# Binding a strand edge on a pyridoxamine 5'-phosphate oxidase domain

An exposed strand edge poses a chemical problem: its polar groups are already satisfied by water, and a binder must repay each hydrogen bond it displaces. On this target, a pyridoxamine 5'-phosphate oxidase N-terminal domain-containing protein from the Terrabacteria group, the edge lay among both nonpolar and positively charged side chains. All structures and binding outcomes described here were computed rather than measured.

Target sequence: MAKMAEEVIKAIGEYKPALVATADKNGMPNVSLKGSLRLLDDERVVFVNLRSPRTVKNLQENPFISATAFDPATRKGWRVWGKAEIVTSGALFEKFKKEYAERGTINHVIIINVDEALAF

Starting binder, 77 residues: SVKVNVEFDVPFFDPNPEKSLKGILAGVLIIASLDKSAAEKAIEYLRELKEEVKEKFRPKVDEAIAKAEKMREAFDQ

Computed backbone of the complex, before any changes:
């Protein structure tokens, strides 16, 4: 894991929603638009999974993940690459379950342990 | 050629709905440009989103639907 630069941390707060890329064990790609993605700390980002079953299936067999968001008009944004951790219990999971209760039942919270990040 | 599976997981609840909607629509149209299947799924999602937004925002969603439909048609070449 690597600590994200302050400019990346700021960009993650500014540019949403994120595009999240995953792949199965054979390399078949999936792209998911995530409204929940946010900073967890200076080494991690987090999102919930409500309606993206392929994303979870891929991460269960291939932990590599990339995420990005940008403004198409200015072309400014951010990218992160890392490895996913799937969280299904504990305080963090229960916090997000409560936060999204009106939208549905979450079964997975995904942490990206960031290996590389940049702002552009 | 590589096929890309796409998913839309963007629950709409935000205290600033105009900014959130702008971001959501831009992201959906970016995904819609990937291939015909992505465009079809984007249109389906946008129709669901239209029913979730306040009536005053529905014209913006309809505009995005029209753009995604043009993208879908472009892949028929």

Each design was made from, and compared with, the best so far, called the incumbent. Only substitutions that improved on it were carried forward.

## The loops flanking the binder's strand

There was reason to expect that V4I made binding neither stronger nor weaker. Binder V4, just ahead of the strand, rested against target P29 and V31. Isoleucine, also branched and nonpolar, kept only the V31 contact, at no apparent cost.

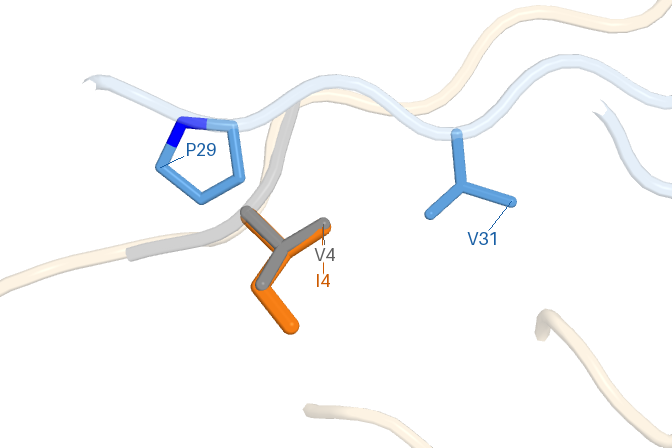
V4I beside target P29 and V31, with the old side chain gray, the new one orange and target residues blue. Only one of the repeated predictions is pictured each time, with dashes for its possible hydrogen bonds; the text follows the consensus of the predictions, so the two can differ.

Following V4A, the complex showed impaired predicted binding. The variant could not be placed reliably on the target. A lone methyl group was probably too small to cover the surface that valine or isoleucine reached.

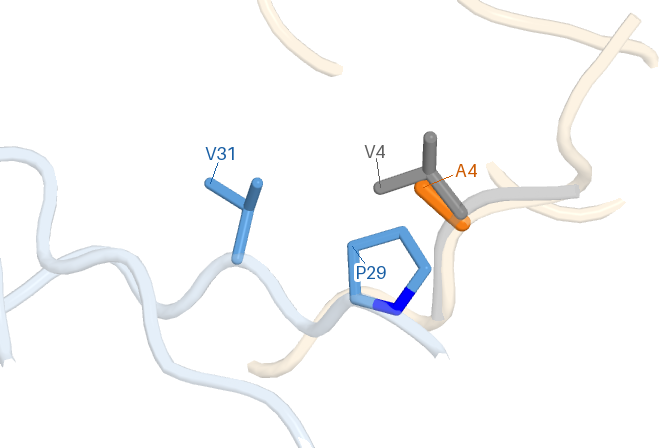
V4A with target P29 and V31.

F13P made no appreciable difference to predicted complex formation. The binder's loop phenylalanine had lain against target Y100 and R103, which proline only grazed, and binder I31 also lost contact with target V31. The ring apparently contributed little.

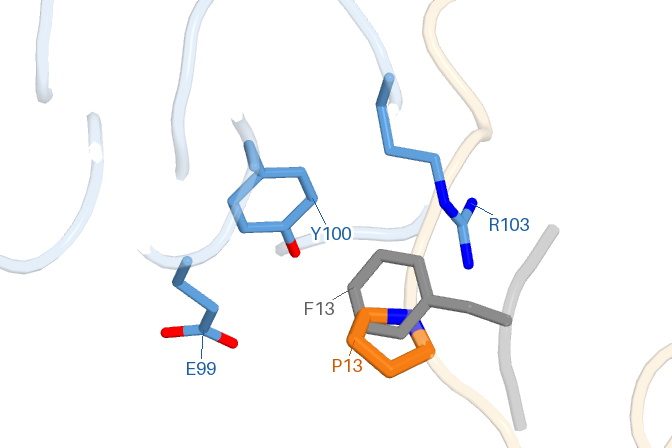
F13P near target E99, Y100 and R103, with the old binder laid onto the new pose.

Here is what D9L did: it sharply lowered predicted affinity. Binder D9, just past the strand, had formed a salt bridge with target K34 and hydrogen bonds to S52 and the backbone of L50 and R51. Leucine's side chain could supply none of these, which may explain why no dependable binding geometry emerged.

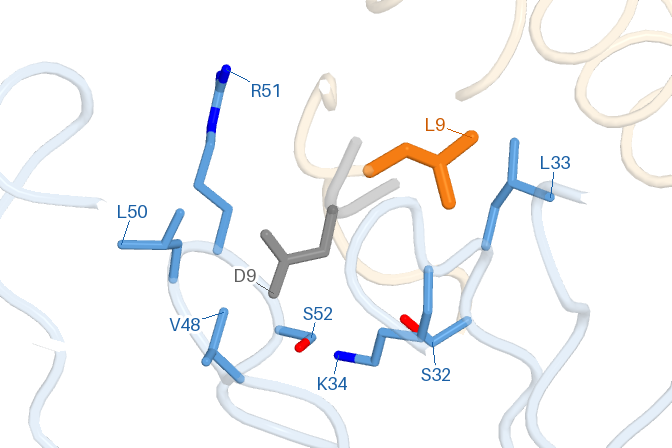
D9L laid onto the earlier design's pose, among target K34, L50, R51 and S52.

Consider V10N, which hurt modelled binding. The binder's loop valine had nestled against target L33, K34 and G35, whereas the variant's placement was uncertain. An amide is costly to strip of water and plausibly suited this spot less well than a hydrocarbon.

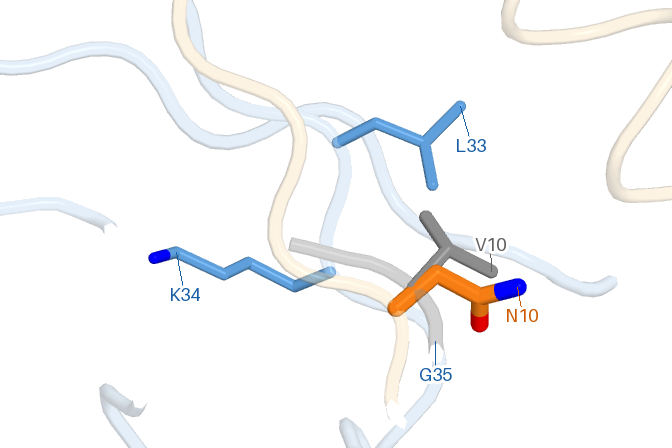
V10N with target L33, K34 and G35.

There was reason to expect that D9H made binding much weaker. No trustworthy arrangement replaced the aspartate's network around target K34 and L50 to S52. Histidine can form hydrogen bonds, but it is bulkier and lacks the negative charge, so polarity alone seemed insufficient.

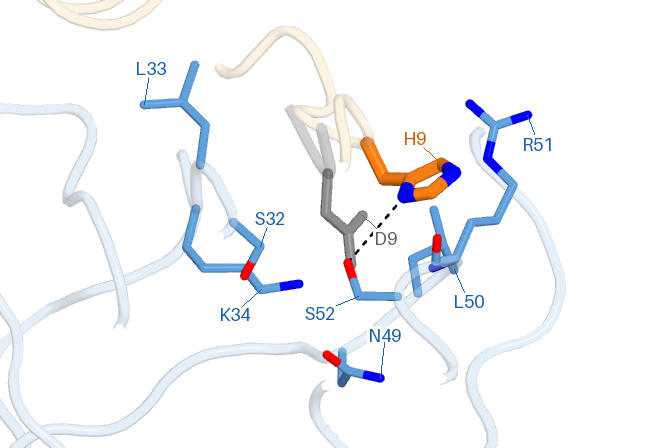
D9H among target K34, N49, L50, R51 and S52.

## The helix and the neighbouring loop

Following I24W, the complex showed greatly improved predicted binding, and this design became the incumbent. Isoleucine on the binder's first helix had scarcely reached target P17 and L33. Tryptophan lay against both, as well as K34 and G35, suggesting that its broad ring filled unused space.

The binder's loop adjusted too. V10 took over from D9 a backbone hydrogen bond to target G35, and exchanged contact with target L33 for L50 and R51.

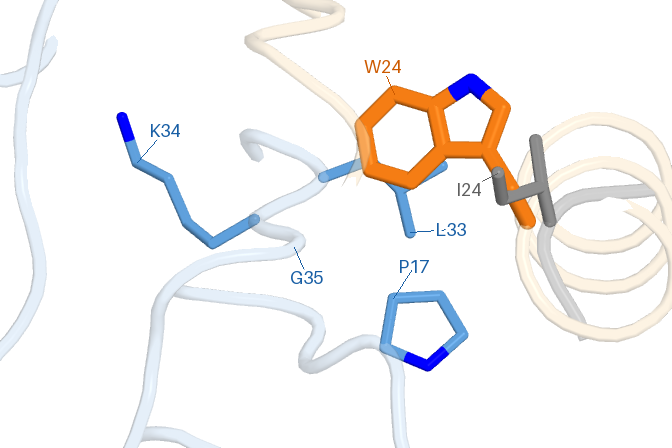
I24W with target P17, L33, K34 and G35.

For F13K, the computed consequence was a loss of binding. Binder F13 now only brushed target R103. Lysine contacted target E99 and Y100 and hydrogen-bonded to the E99 backbone, but binder P11 lost its backbone hydrogen bond to target R103. That loss, or a positive charge near the arginine, may have outweighed the gains.

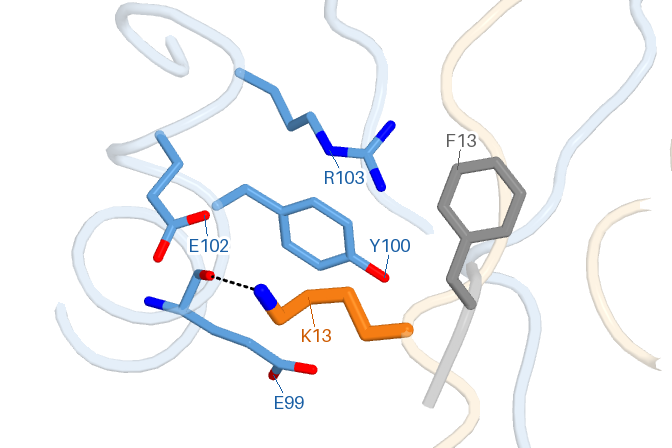
F13K near target E99, Y100, E102 and R103.

What V10I did was leave predicted affinity about the same. Like valine, isoleucine bonded through its backbone to target G35 and touched L50, R51 and Y100. It also reached target R103, without evident benefit.

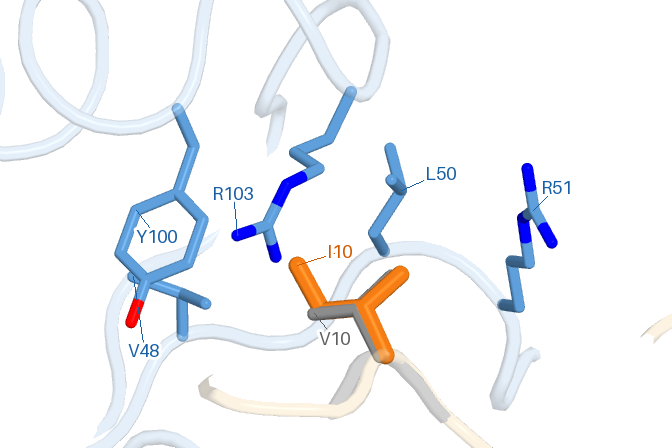
V10I with target L50, R51, Y100 and R103.

## Along the paired strands and past their ends

Take F8I, which badly hurt modelled binding. Phenylalanine on the binder's strand had pressed against target L33, while isoleucine only skimmed L33 and R51. Binder V10 also lost contact with target R51, and binder I30 with target F70. The aromatic ring may therefore have helped to seat both loop and helix.

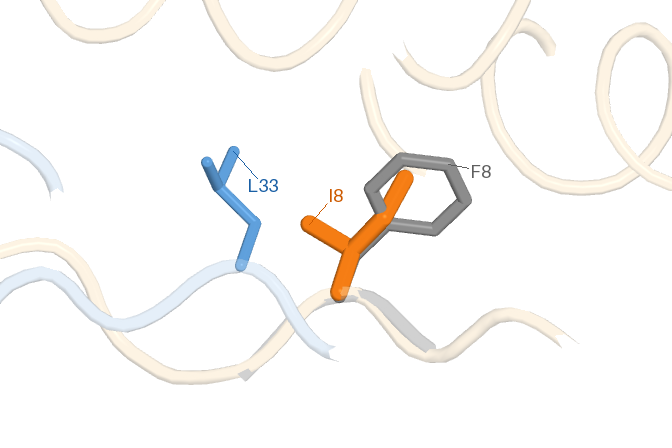
F8I beside target L33.

K3H was expected to make binding neither stronger nor weaker. Both lysine and histidine, near the binder's N-terminus, made only glancing contact with target M28 and P29, consistent with a peripheral position.

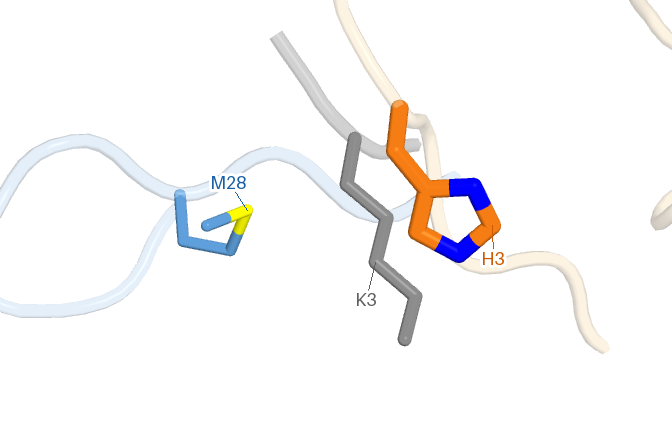
K3H beside target M28.

Following N5W, the complex showed improved predicted binding, and W5 joined W24 in a new incumbent. Like asparagine, tryptophan on the binder's strand made backbone hydrogen bonds to target P29 and V31 and touched N30, but it also reached M28 and R54. Methionine and arginine both make good partners for an aromatic face, which probably accounted for the gain.

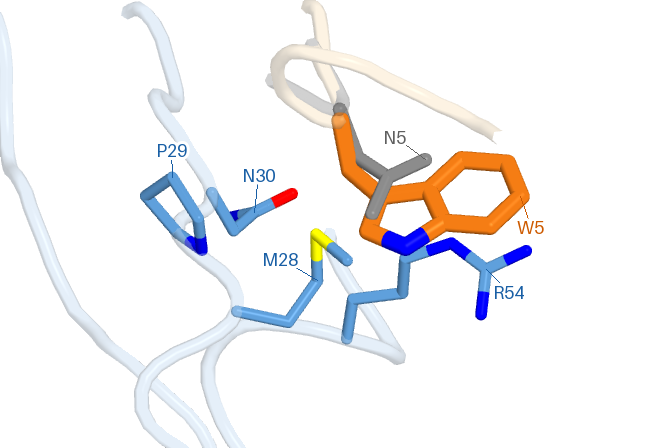
N5W with target M28, P29, N30 and R54.

The computed consequence of F12E was a gain in binding, and the substitution was carried forward alongside both tryptophans. The binder's loop phenylalanine had touched target K16 and G35. Glutamate kept the G35 contact and added a hydrogen bond to target Y100 and a salt bridge with R103. These apparently outweighed repulsion from nearby target E99.

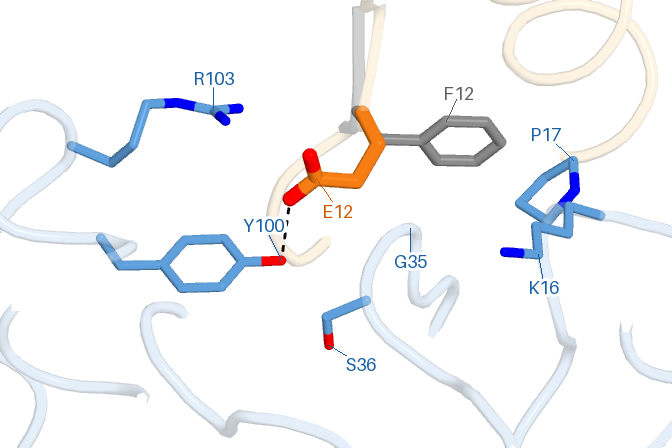
F12E among target K16, G35, Y100 and R103.

Here is what V4I did in this incumbent: it left predicted affinity essentially unchanged. Valine touched target P29 and N30, and isoleucine touched P29 and V31. As in the starting binder, the extra carbon offered no clear advantage.

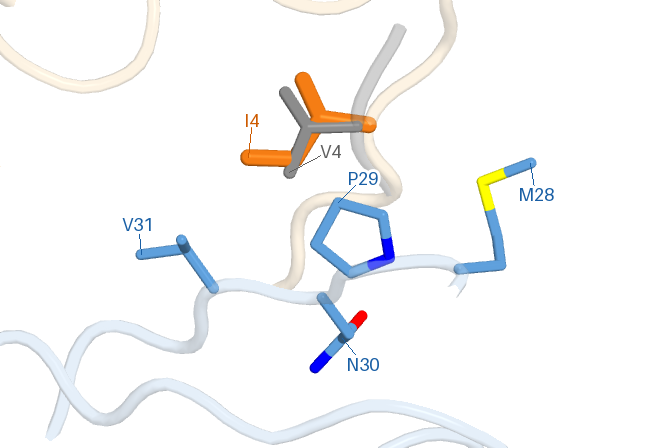
V4I with target M28, P29, N30 and V31.

Now consider D9S, which severely hurt modelled binding. Serine kept the backbone pairing with target L33 and a hydrogen bond to the L50 backbone, but lost the K34 salt bridge and the bonds to R51 and S52. Together with leucine and histidine, it suggested that the site depended on a carboxylate engaging several partners at once.

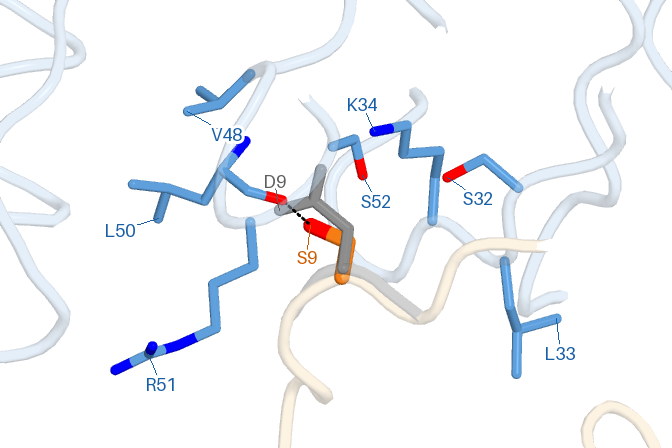
D9S among target L33, K34, L50, R51 and S52.

## The helix face and the middle of the strand

There was reason to expect that W24Y made binding far weaker. Binder W24 had covered target P17, L33 and K34, while the tyrosine variant had no reliable placement. Since isoleucine had also fared much worse, the size and shape of the double ring seemed to matter beyond being nonpolar or aromatic.

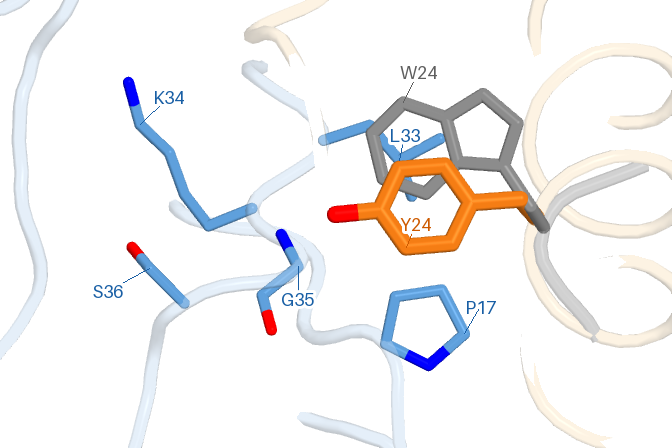
W24Y with target P17, L33, K34 and G35.

Following I30V, the complex showed about the same predicted binding. Isoleucine on the binder's helix had leaned on target F70, whereas the shorter valine hardly reached F70 or L19. That contact appeared dispensable.

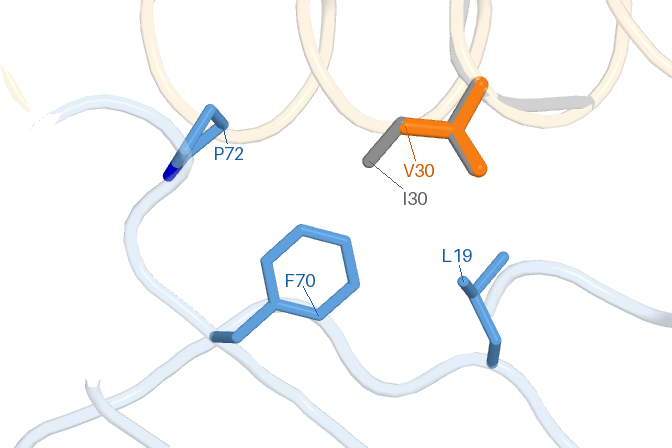
I30V near target L19, F70 and P72.

For E7L, the computed consequence was a large loss of binding. Glutamate on the binder's strand had hydrogen-bonded to target N30 and T55 and to the backbone of R54 and T55. The leucine variant could not be positioned with confidence, plausibly because a hydrocarbon would leave those polar groups without partners.

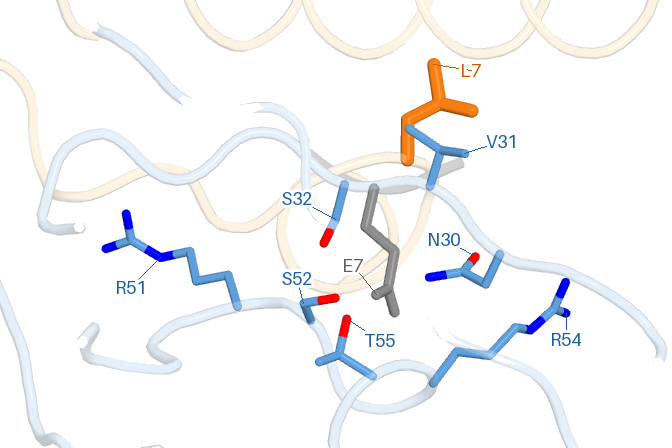
E7L among target N30, S32, S52, R54 and T55.

## What the target wanted from a binder

The best design combined I24W, N5W and F12E, and its predicted binding was far better than that of the start, with a confidently modelled interface.

Final sequence: SVKVWVEFDVPEFDPNPEKSLKGWLAGVLIIASLDKSAAEKAIEYLRELKEEVKEKFRPKVDEAIAKAEKMREAFDQ

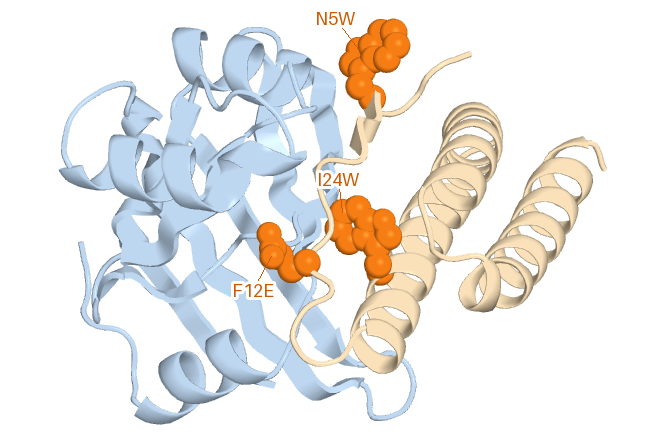
The final complex, with the target pale blue, the binder pale orange and side chains that differ from the start as orange spheres.

The predictions favored a binder that paired its backbone with the target from P29 to G35 and placed carboxylates in the adjoining polar sites. Binder E7 served target N30, R54 and T55, and binder D9 served target K34 and L50 to S52. A further carboxylate, binder E12, suited target Y100 and R103.

Around these, the predictions favored large rings: binder W24 over target P17, L33 and K34, binder F8 on target L33, and binder W5 against target M28 and R54. Binder positions 4 and 10 did best with valine or isoleucine, while positions 3 and 30 tolerated the substitutions tried.

The binder changes to avoid, on these predictions, were removing the carboxylate at 7 or 9, using smaller side chains at 8 or 24, and placing alanine at 4, asparagine at 10 or lysine at 13.